Client: What stands out at this site on YhbY, a ribosome assembly RNA-binding protein from an Eisenbacteria bacterium?

Consultant: A leucine in a loop near the C-terminus, where several nanobody side chains converge. Every structure and outcome here is a computed prediction, untested by experiment.

Client: Here is the target: MTDSASAAPNRFGLTGKDKRHLRSLGNQMRPAVMIGQEGLTDAVFRAIDQAHRGNELIKLKILEPGDVDRKAIARELDDRSDSQVVGMVGGTILLYRRKKEPKILLPSKDVE

And the starting nanobody: EVQLVESGGGLVQAGGSLRLSCVASGITISSAQMAWYRQPPGNERDWVATIYRSSTRYADSVKGRFTVSRDNAKNTLYLQMNSLEPEDTATYYCWDWFNRIWGQGTLVTVSS

The two are predicted to dock like this:
Amino acid sequence: MTDSASAAPNRFGLTGKDKRHLRSLGNQMRPAVMIGQEGLTDAVFRAIDQAHRGNELIKLKILEPGDVDRKAIARELDDRSDSQVVGMVGGTILLYRRKKEPKILLPSKDVE
Amino acid sequence: EVQLVESGGGLVQAGGSLRLSCVASGITISSAQMAWYRQPPGNERDWVATIYRSSTRYADSVKGRFTVSRDNAKNTLYLQMNSLEPEDTATYYCWDWFNRIWGQGTLVTVSS
């Protein structure tokens, strides 16, 4: 198996411009899913799926950020979910999941 | 500080047309990612269309009938609605993705 530990997956083919756009849109979002001391449980993954039902872009909040490895959580989200991490600020993580009918237009992917 | 004010709603017969306006202040519409949503009586808000730069995307239910546009000199977003159906009856809202701000809404009633 190829070692790609230093590179996050780019599940949706997002450019840096696309990611910056999504981070800008997510700046004032309220968290939709909370990550507690137990970390990324099956319940948290189910809550992520539910939050994405109507929203391509969601925000997660780590309740005790000093007690967890935020980078490890971000890698696990990229590895185990159908979403892509597009930003981290403090104890928050911004997740993107592209829909068949995307409501958000991305500067590289959707603008001609 | 950011305000969006919708207007142009009213009563129209099925098959008719209306143009809605959304006048913005505190933001520059030409650089914003803007959307129209609608809330049918007794239901949740539904996405209608998004505009960002030169690109637009529409919900399947309105494709070919509705057109979003803007007038940058007037800092105004438009929704041209043609071939209206009773199912288009709703309060229509404009939405600023970056600032996460709604307007007050304008009611459209389509009679059969």

Consultant: Numbering sequentially along each chain, that leucine is target L105. The site also includes the target's helical H21, S24 and L25, and loop residues Q28, M29, R98, E101 to I104, P107, D110 and V111. Mutations are always in the binder, and the baseline is the best design so far.

Client: Take I51A+R53L+F98M. In CDR2, I51 grazes target L105, and R53 rests on V111 near K17. In CDR3, F98 lies against target H21, S24 and L25.

Consultant: Predicted binding is improved, and this becomes the baseline. A51 still grazes L105, L53 keeps V111, and M98 retains only S24. Removing a positive charge near target K17 may relieve repulsion, though no mutation is isolated.

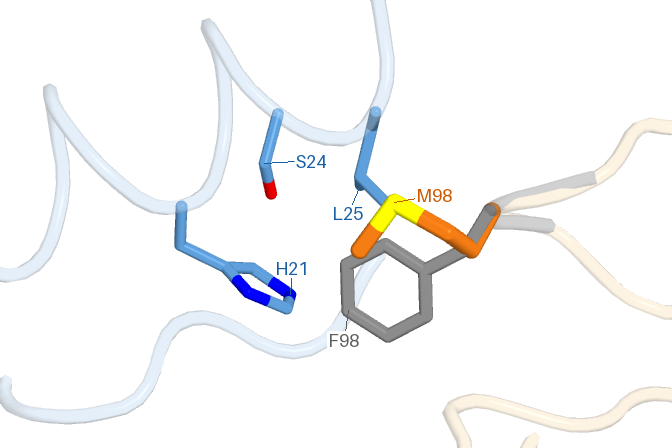
F98M beside target H21, S24 and L25, with the old side chain gray, the new one orange and target residues blue. Dashes in these pictures mark polar contacts in a single prediction; the discussion ignores those that don't recur across predictions.

Client: What about Y52R+W97K+M98D? Y52 in CDR2 meets target H21, L105 and P107; W97 in CDR3 covers K103 and I104; M98 touches S24.

Consultant: A large predicted loss, with no reliable pose. All three put charges on largely nonpolar contacts, probably at a cost in shed water.

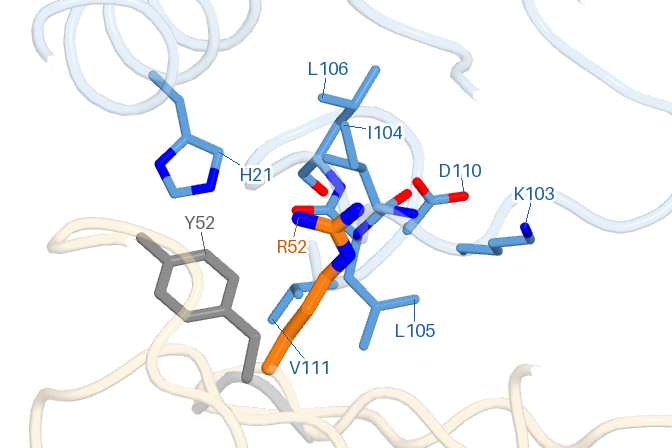
Y52R overlaid on the baseline pose, around target H21 and L105.

Client: And A51I+W97F? A51 skims target L105, while W97 sits on K103 and I104.

Consultant: Predicted binding is essentially unchanged, so the baseline stays. I51 also skims L105, and F97 keeps I104 but loses K103. A smaller aromatic seems sufficient, and I51A probably contributed little earlier.

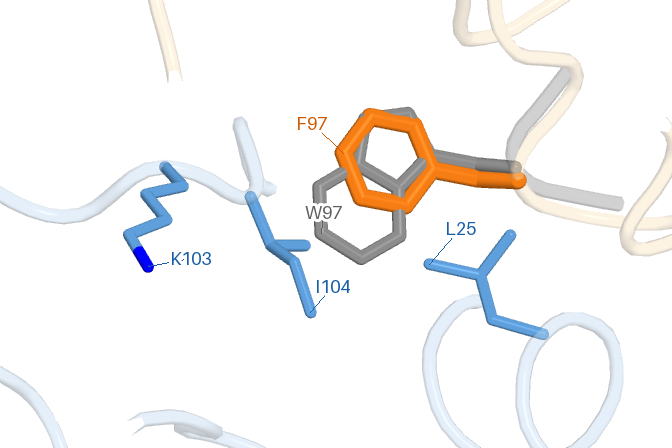
W97F with target L25, K103 and I104.

Client: Consider Y52V+S54H+N99L. Y52 lies on target H21, L105 and P107; S54 in CDR2 brushes V111, and N99 in CDR3 brushes Q28.

Consultant: The modelled interaction gets much weaker, and its placement is uncertain. Valine may be too short to span tyrosine's partners, though the other mutations could contribute.

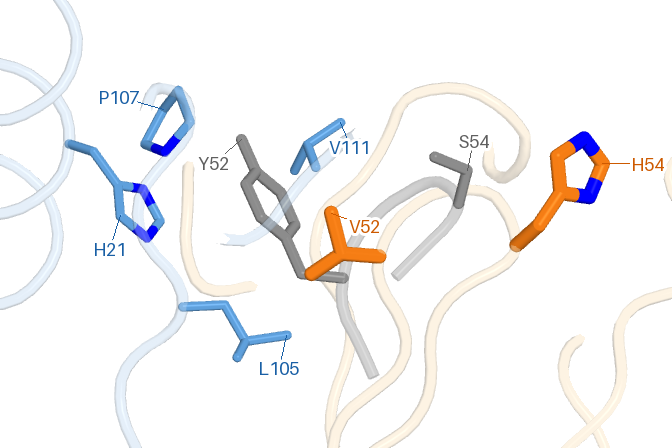
Y52V+S54H near target H21, L105, P107 and V111.

Client: How does T50V+Y52D fare? T50 in CDR2 hydrogen-bonds to the target's K103 backbone and touches L105, which Y52 also covers.

Consultant: It is expected to reduce affinity sharply, and no dependable pose emerges. Valine has threonine's shape without its hydroxyl, while aspartate replaces a ring with a charge. Either could be responsible.

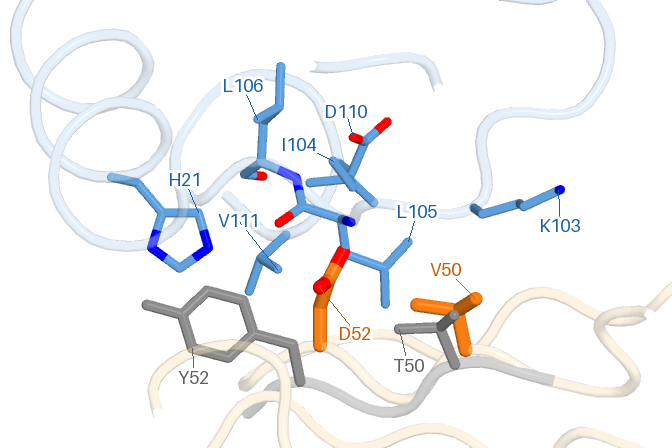
T50V+Y52D laid onto the baseline pose, near target H21, K103 and L105.

Client: Take Q33Y+A51V+S55G. Q33 in CDR1 hydrogen-bonds to target H21 and the L105 backbone, and touches I104 and L105. A51 grazes L105. S55 in CDR2 bonds to the target's D110 backbone and touches V111.

Consultant: Predicted binding is greatly reduced, with no trustworthy pose. Tyrosine probably cannot copy glutamine's bridge between helix and loop, and glycine has no hydroxyl to offer.

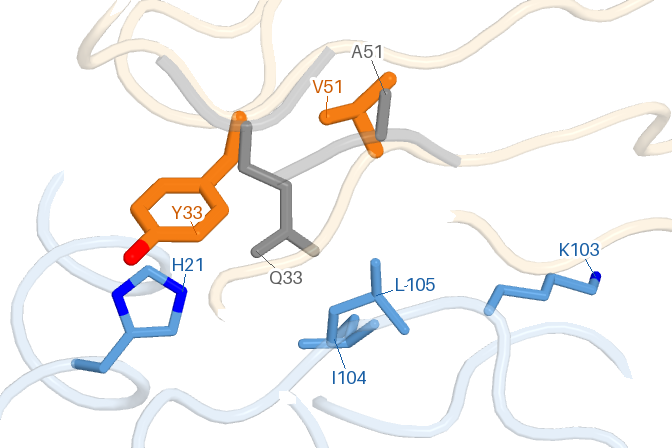
Q33Y+A51V superimposed on the baseline pose, beside target H21, I104 and L105.

Client: What of T50Q+S54H+S55H? T50 and S55 bond to the target backbone at K103 and D110, and S54 skims V111.

Consultant: The predicted loss is large, and the binder has no settled position. Small hydroxyl residues can sit close to a backbone, where bigger ones may hold the chains apart.

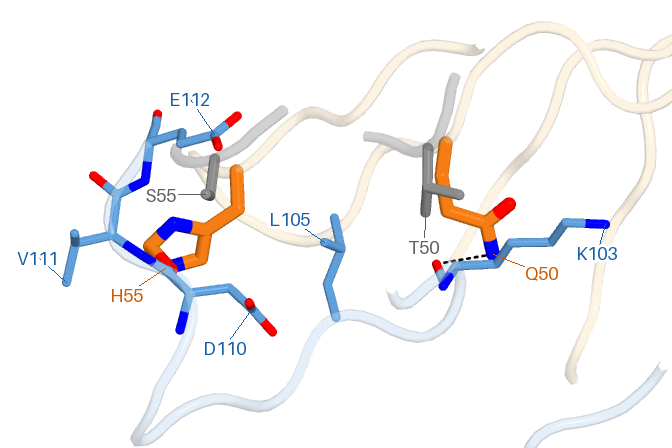
T50Q+S55H with target K103, L105, D110 and V111.

Client: And Q33R+S55R+W97Y? Q33 links target H21 and L105, S55 meets D110 and V111, and W97 covers K103 and I104.

Consultant: Again the modelled interaction is far weaker, with no reliable arrangement. Since position 97 tolerates phenylalanine, I suspect the long, charged arginines more than the tyrosine.

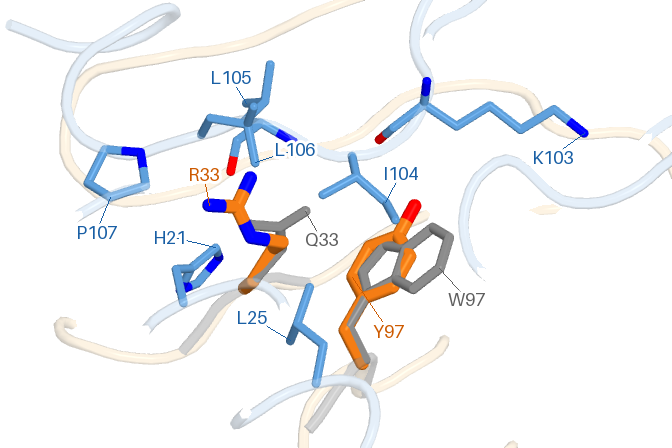
Q33R+W97Y overlaid on the baseline pose, near target H21, I104 and L105.

Client: Consider W97F+M98D. W97 rests on target K103 and I104, and M98 on S24.

Consultant: Predicted binding is reduced. F97 keeps I104 and binder T50 now leans on target K103, but D98 only grazes S24, L25 and Q28. W97F appeared harmless earlier, so aspartate is the likelier cause, perhaps because it packs poorly against the helix.

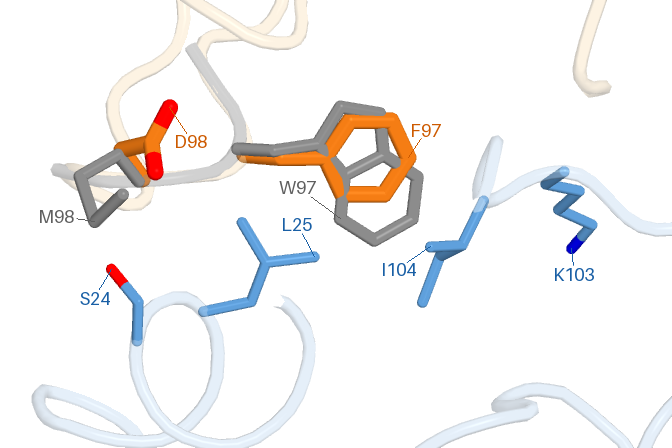
W97F+M98D beside target S24, L25, K103 and I104.

Client: What about T50E+R57Y? T50 bonds to the target's K103 backbone. R57 in CDR2 forms a salt bridge with target D110, bonds to the P102 backbone and lies on P102 and L105, close to the target's like-charged R98.

Consultant: Affinity is expected to fall steeply, and the pose is unresolved. Tyrosine cannot make the salt bridge, and glutamate may be too large and charged for threonine's place.

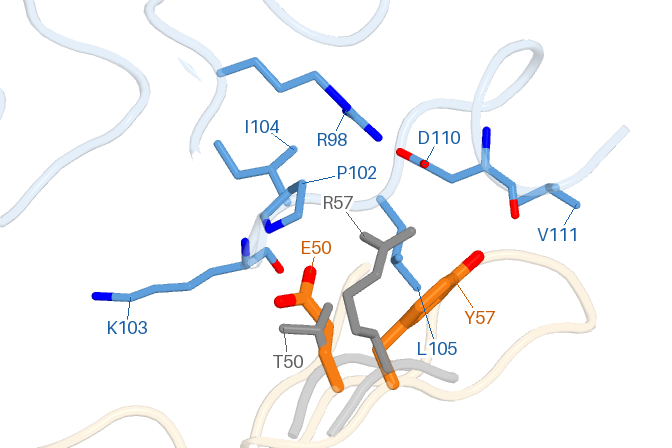
T50E+R57Y laid onto the baseline pose, near target P102, K103 and D110.

Client: And T50S+Y58P? T50 meets target L105 and the K103 backbone, while Y58 in CDR2 brushes E101.

Consultant: A predicted gain, and the new baseline. S50 preserves threonine's contacts, and P58 makes no lasting target contact. Binder Q33 gains target L25, while W97 loses K103. Serine may fit more easily, or proline may stiffen the backbone; the contacts don't settle which.

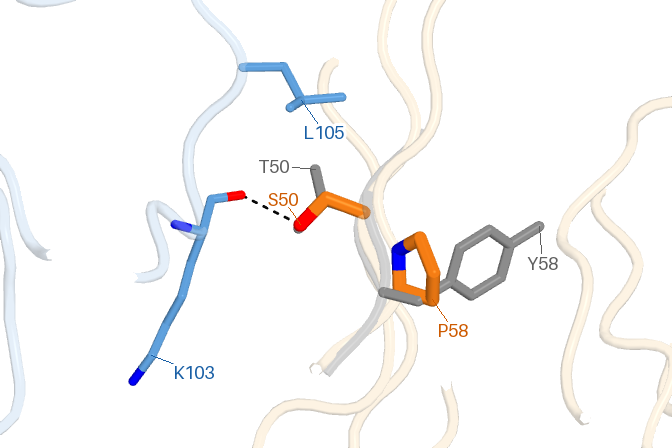
T50S+Y58P with target K103 and L105.

Client: Take S50P+A59P. S50 bonds to the target's K103 backbone, and A59, beside CDR2, grazes E101.

Consultant: Predicted binding drops heavily, leaving no dependable pose. Proline removes the hydroxyl at position 50, and these added prolines may distort the binder's backbone.

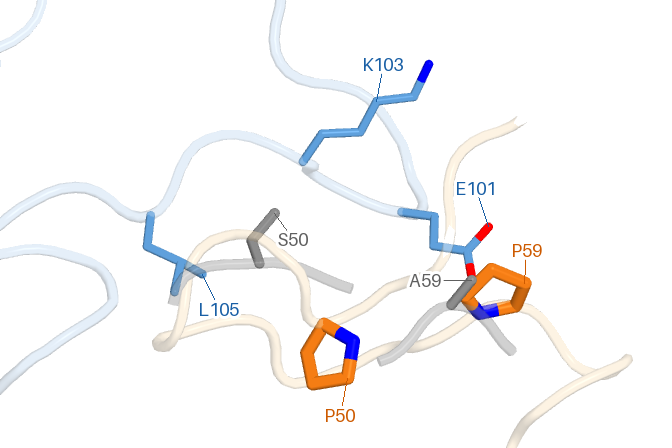
S50P+A59P superimposed on the baseline pose, by target E101, K103 and L105.

Client: How about S54N+S55T+R57I? S54 skims target V111, S55 meets D110 and V111, and R57 spans P102, L105 and D110.

Consultant: The modelled interaction weakens greatly. N54 has no stable contact, and T55 keeps the D110 backbone bond but trades V111 for L105. I57 touches only L105. Losing the salt bridge and P102 bond probably outweighs any relief from target R98.

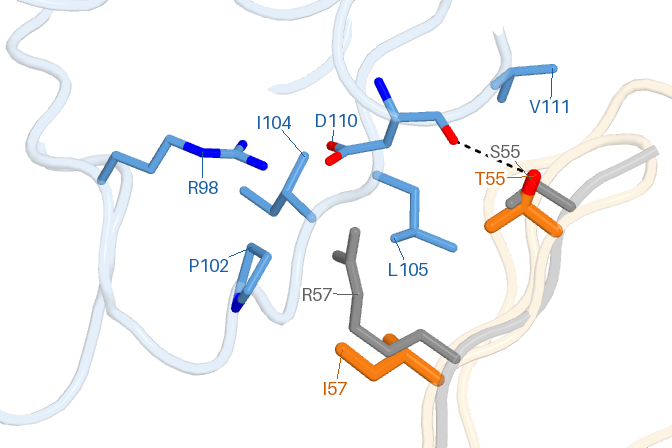
S55T+R57I near target R98, P102, L105, D110 and V111.

Client: What of Q33F+L53E+M98D? Q33 bonds to target H21 and L105 and touches L25 and I104; L53 rests on V111, and M98 on S24.

Consultant: This is expected to reduce affinity considerably, with no credible pose. Phenylalanine cannot make glutamine's hydrogen bonds, and both acids replace nonpolar side chains, so the causes may be several.

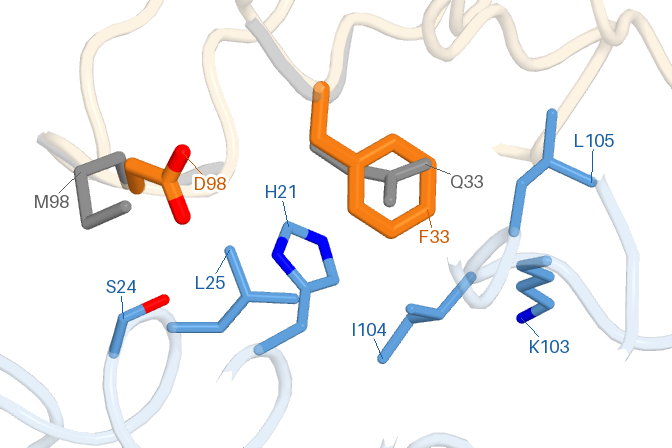
Q33F+M98D overlaid on the baseline pose, beside target H21, S24, L25 and L105.

Client: And Y52W+S55Y? In this baseline Y52 hydrogen-bonds to target H21 and lies on H21, L105 and P107. S55 bonds to the D110 backbone.

Consultant: The result is a large predicted loss. W52 keeps the packing and adds L106, and Y55 lies on D110 and V111, but both hydrogen bonds vanish. Binder Q33 also loses target L25, and L53 loses V111. Extra bulk seems a poor trade for well-placed hydroxyls.

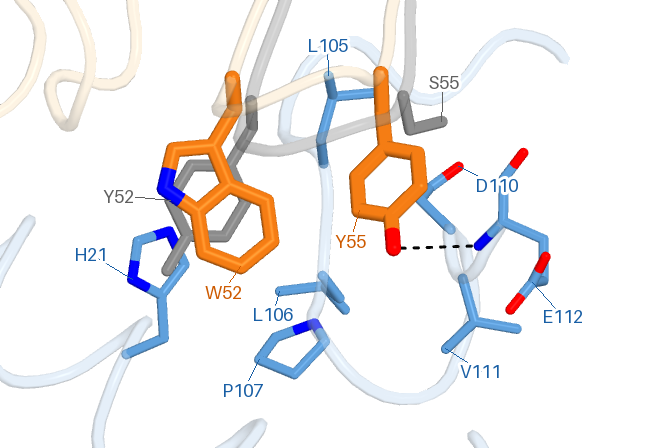
Y52W+S55Y with target H21, L105, L106, P107, D110 and V111.

Client: Consider T56D+R57L. T56 in CDR2 grazes target L105, and R57 engages P102, L105 and D110.

Consultant: Predicted binding is much reduced, and the placement is unreliable. Losing arginine's polar bonds is a plausible cause, and the added acid may repel target D110.

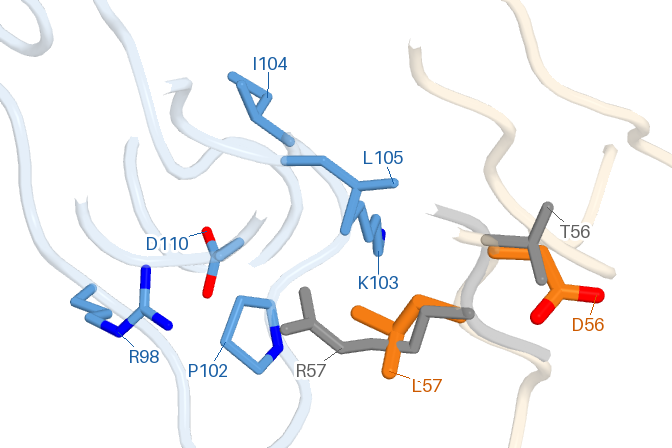
T56D+R57L laid onto the baseline pose, near target P102, L105 and D110.

Client: What about Y52L+L53K? Y52 meets target H21, L105 and P107, and L53 touches V111.

Consultant: The modelled interaction gets far weaker, without a settled pose. Leucine lacks tyrosine's ring and hydroxyl, and lysine may restore the repulsion with target K17.

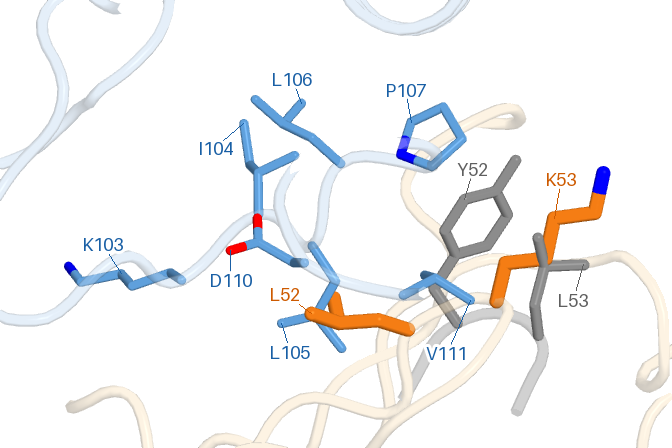
Y52L+L53K superimposed on the baseline pose, around target L105, P107 and V111.

Client: Which design is best overall?

Consultant: The one carrying T50S+I51A+R53L+Y58P+F98M, with a confidently modelled interface and a large predicted gain over the start: EVQLVESGGGLVQAGGSLRLSCVASGITISSAQMAWYRQPPGNERDWVASAYLSSTRPADSVKGRFTVSRDNAKNTLYLQMNSLEPEDTATYYCWDWMNRIWGQGTLVTVSS

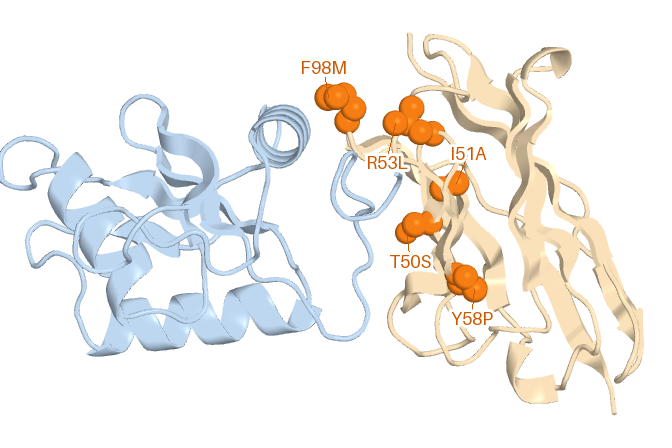
The final complex, target pale blue and binder pale orange, with side chains that differ from the start as orange spheres.

Client: So what does this target want from a binder?

Consultant: The predictions favor surrounding target L105 while hydrogen-bonding to the backbone of its loop. That means glutamine at binder position 33 and tyrosine at 52, both also reaching target H21; small hydroxyl residues at 50 and 55; and arginine at 57 for target P102 and D110.

Around these, they favor an aromatic at 97 against target I104, and uncharged, nonpolar side chains at 53 and 98. Binder W47 and D60 meet target E101, and R100 meets Q28 and M29, but no variant changes them.

They disfavor bulk at 33, 50 and 55, new charges on nonpolar contacts, and replacing Y52 or R57. Every variant combines mutations, so each preference remains an inference.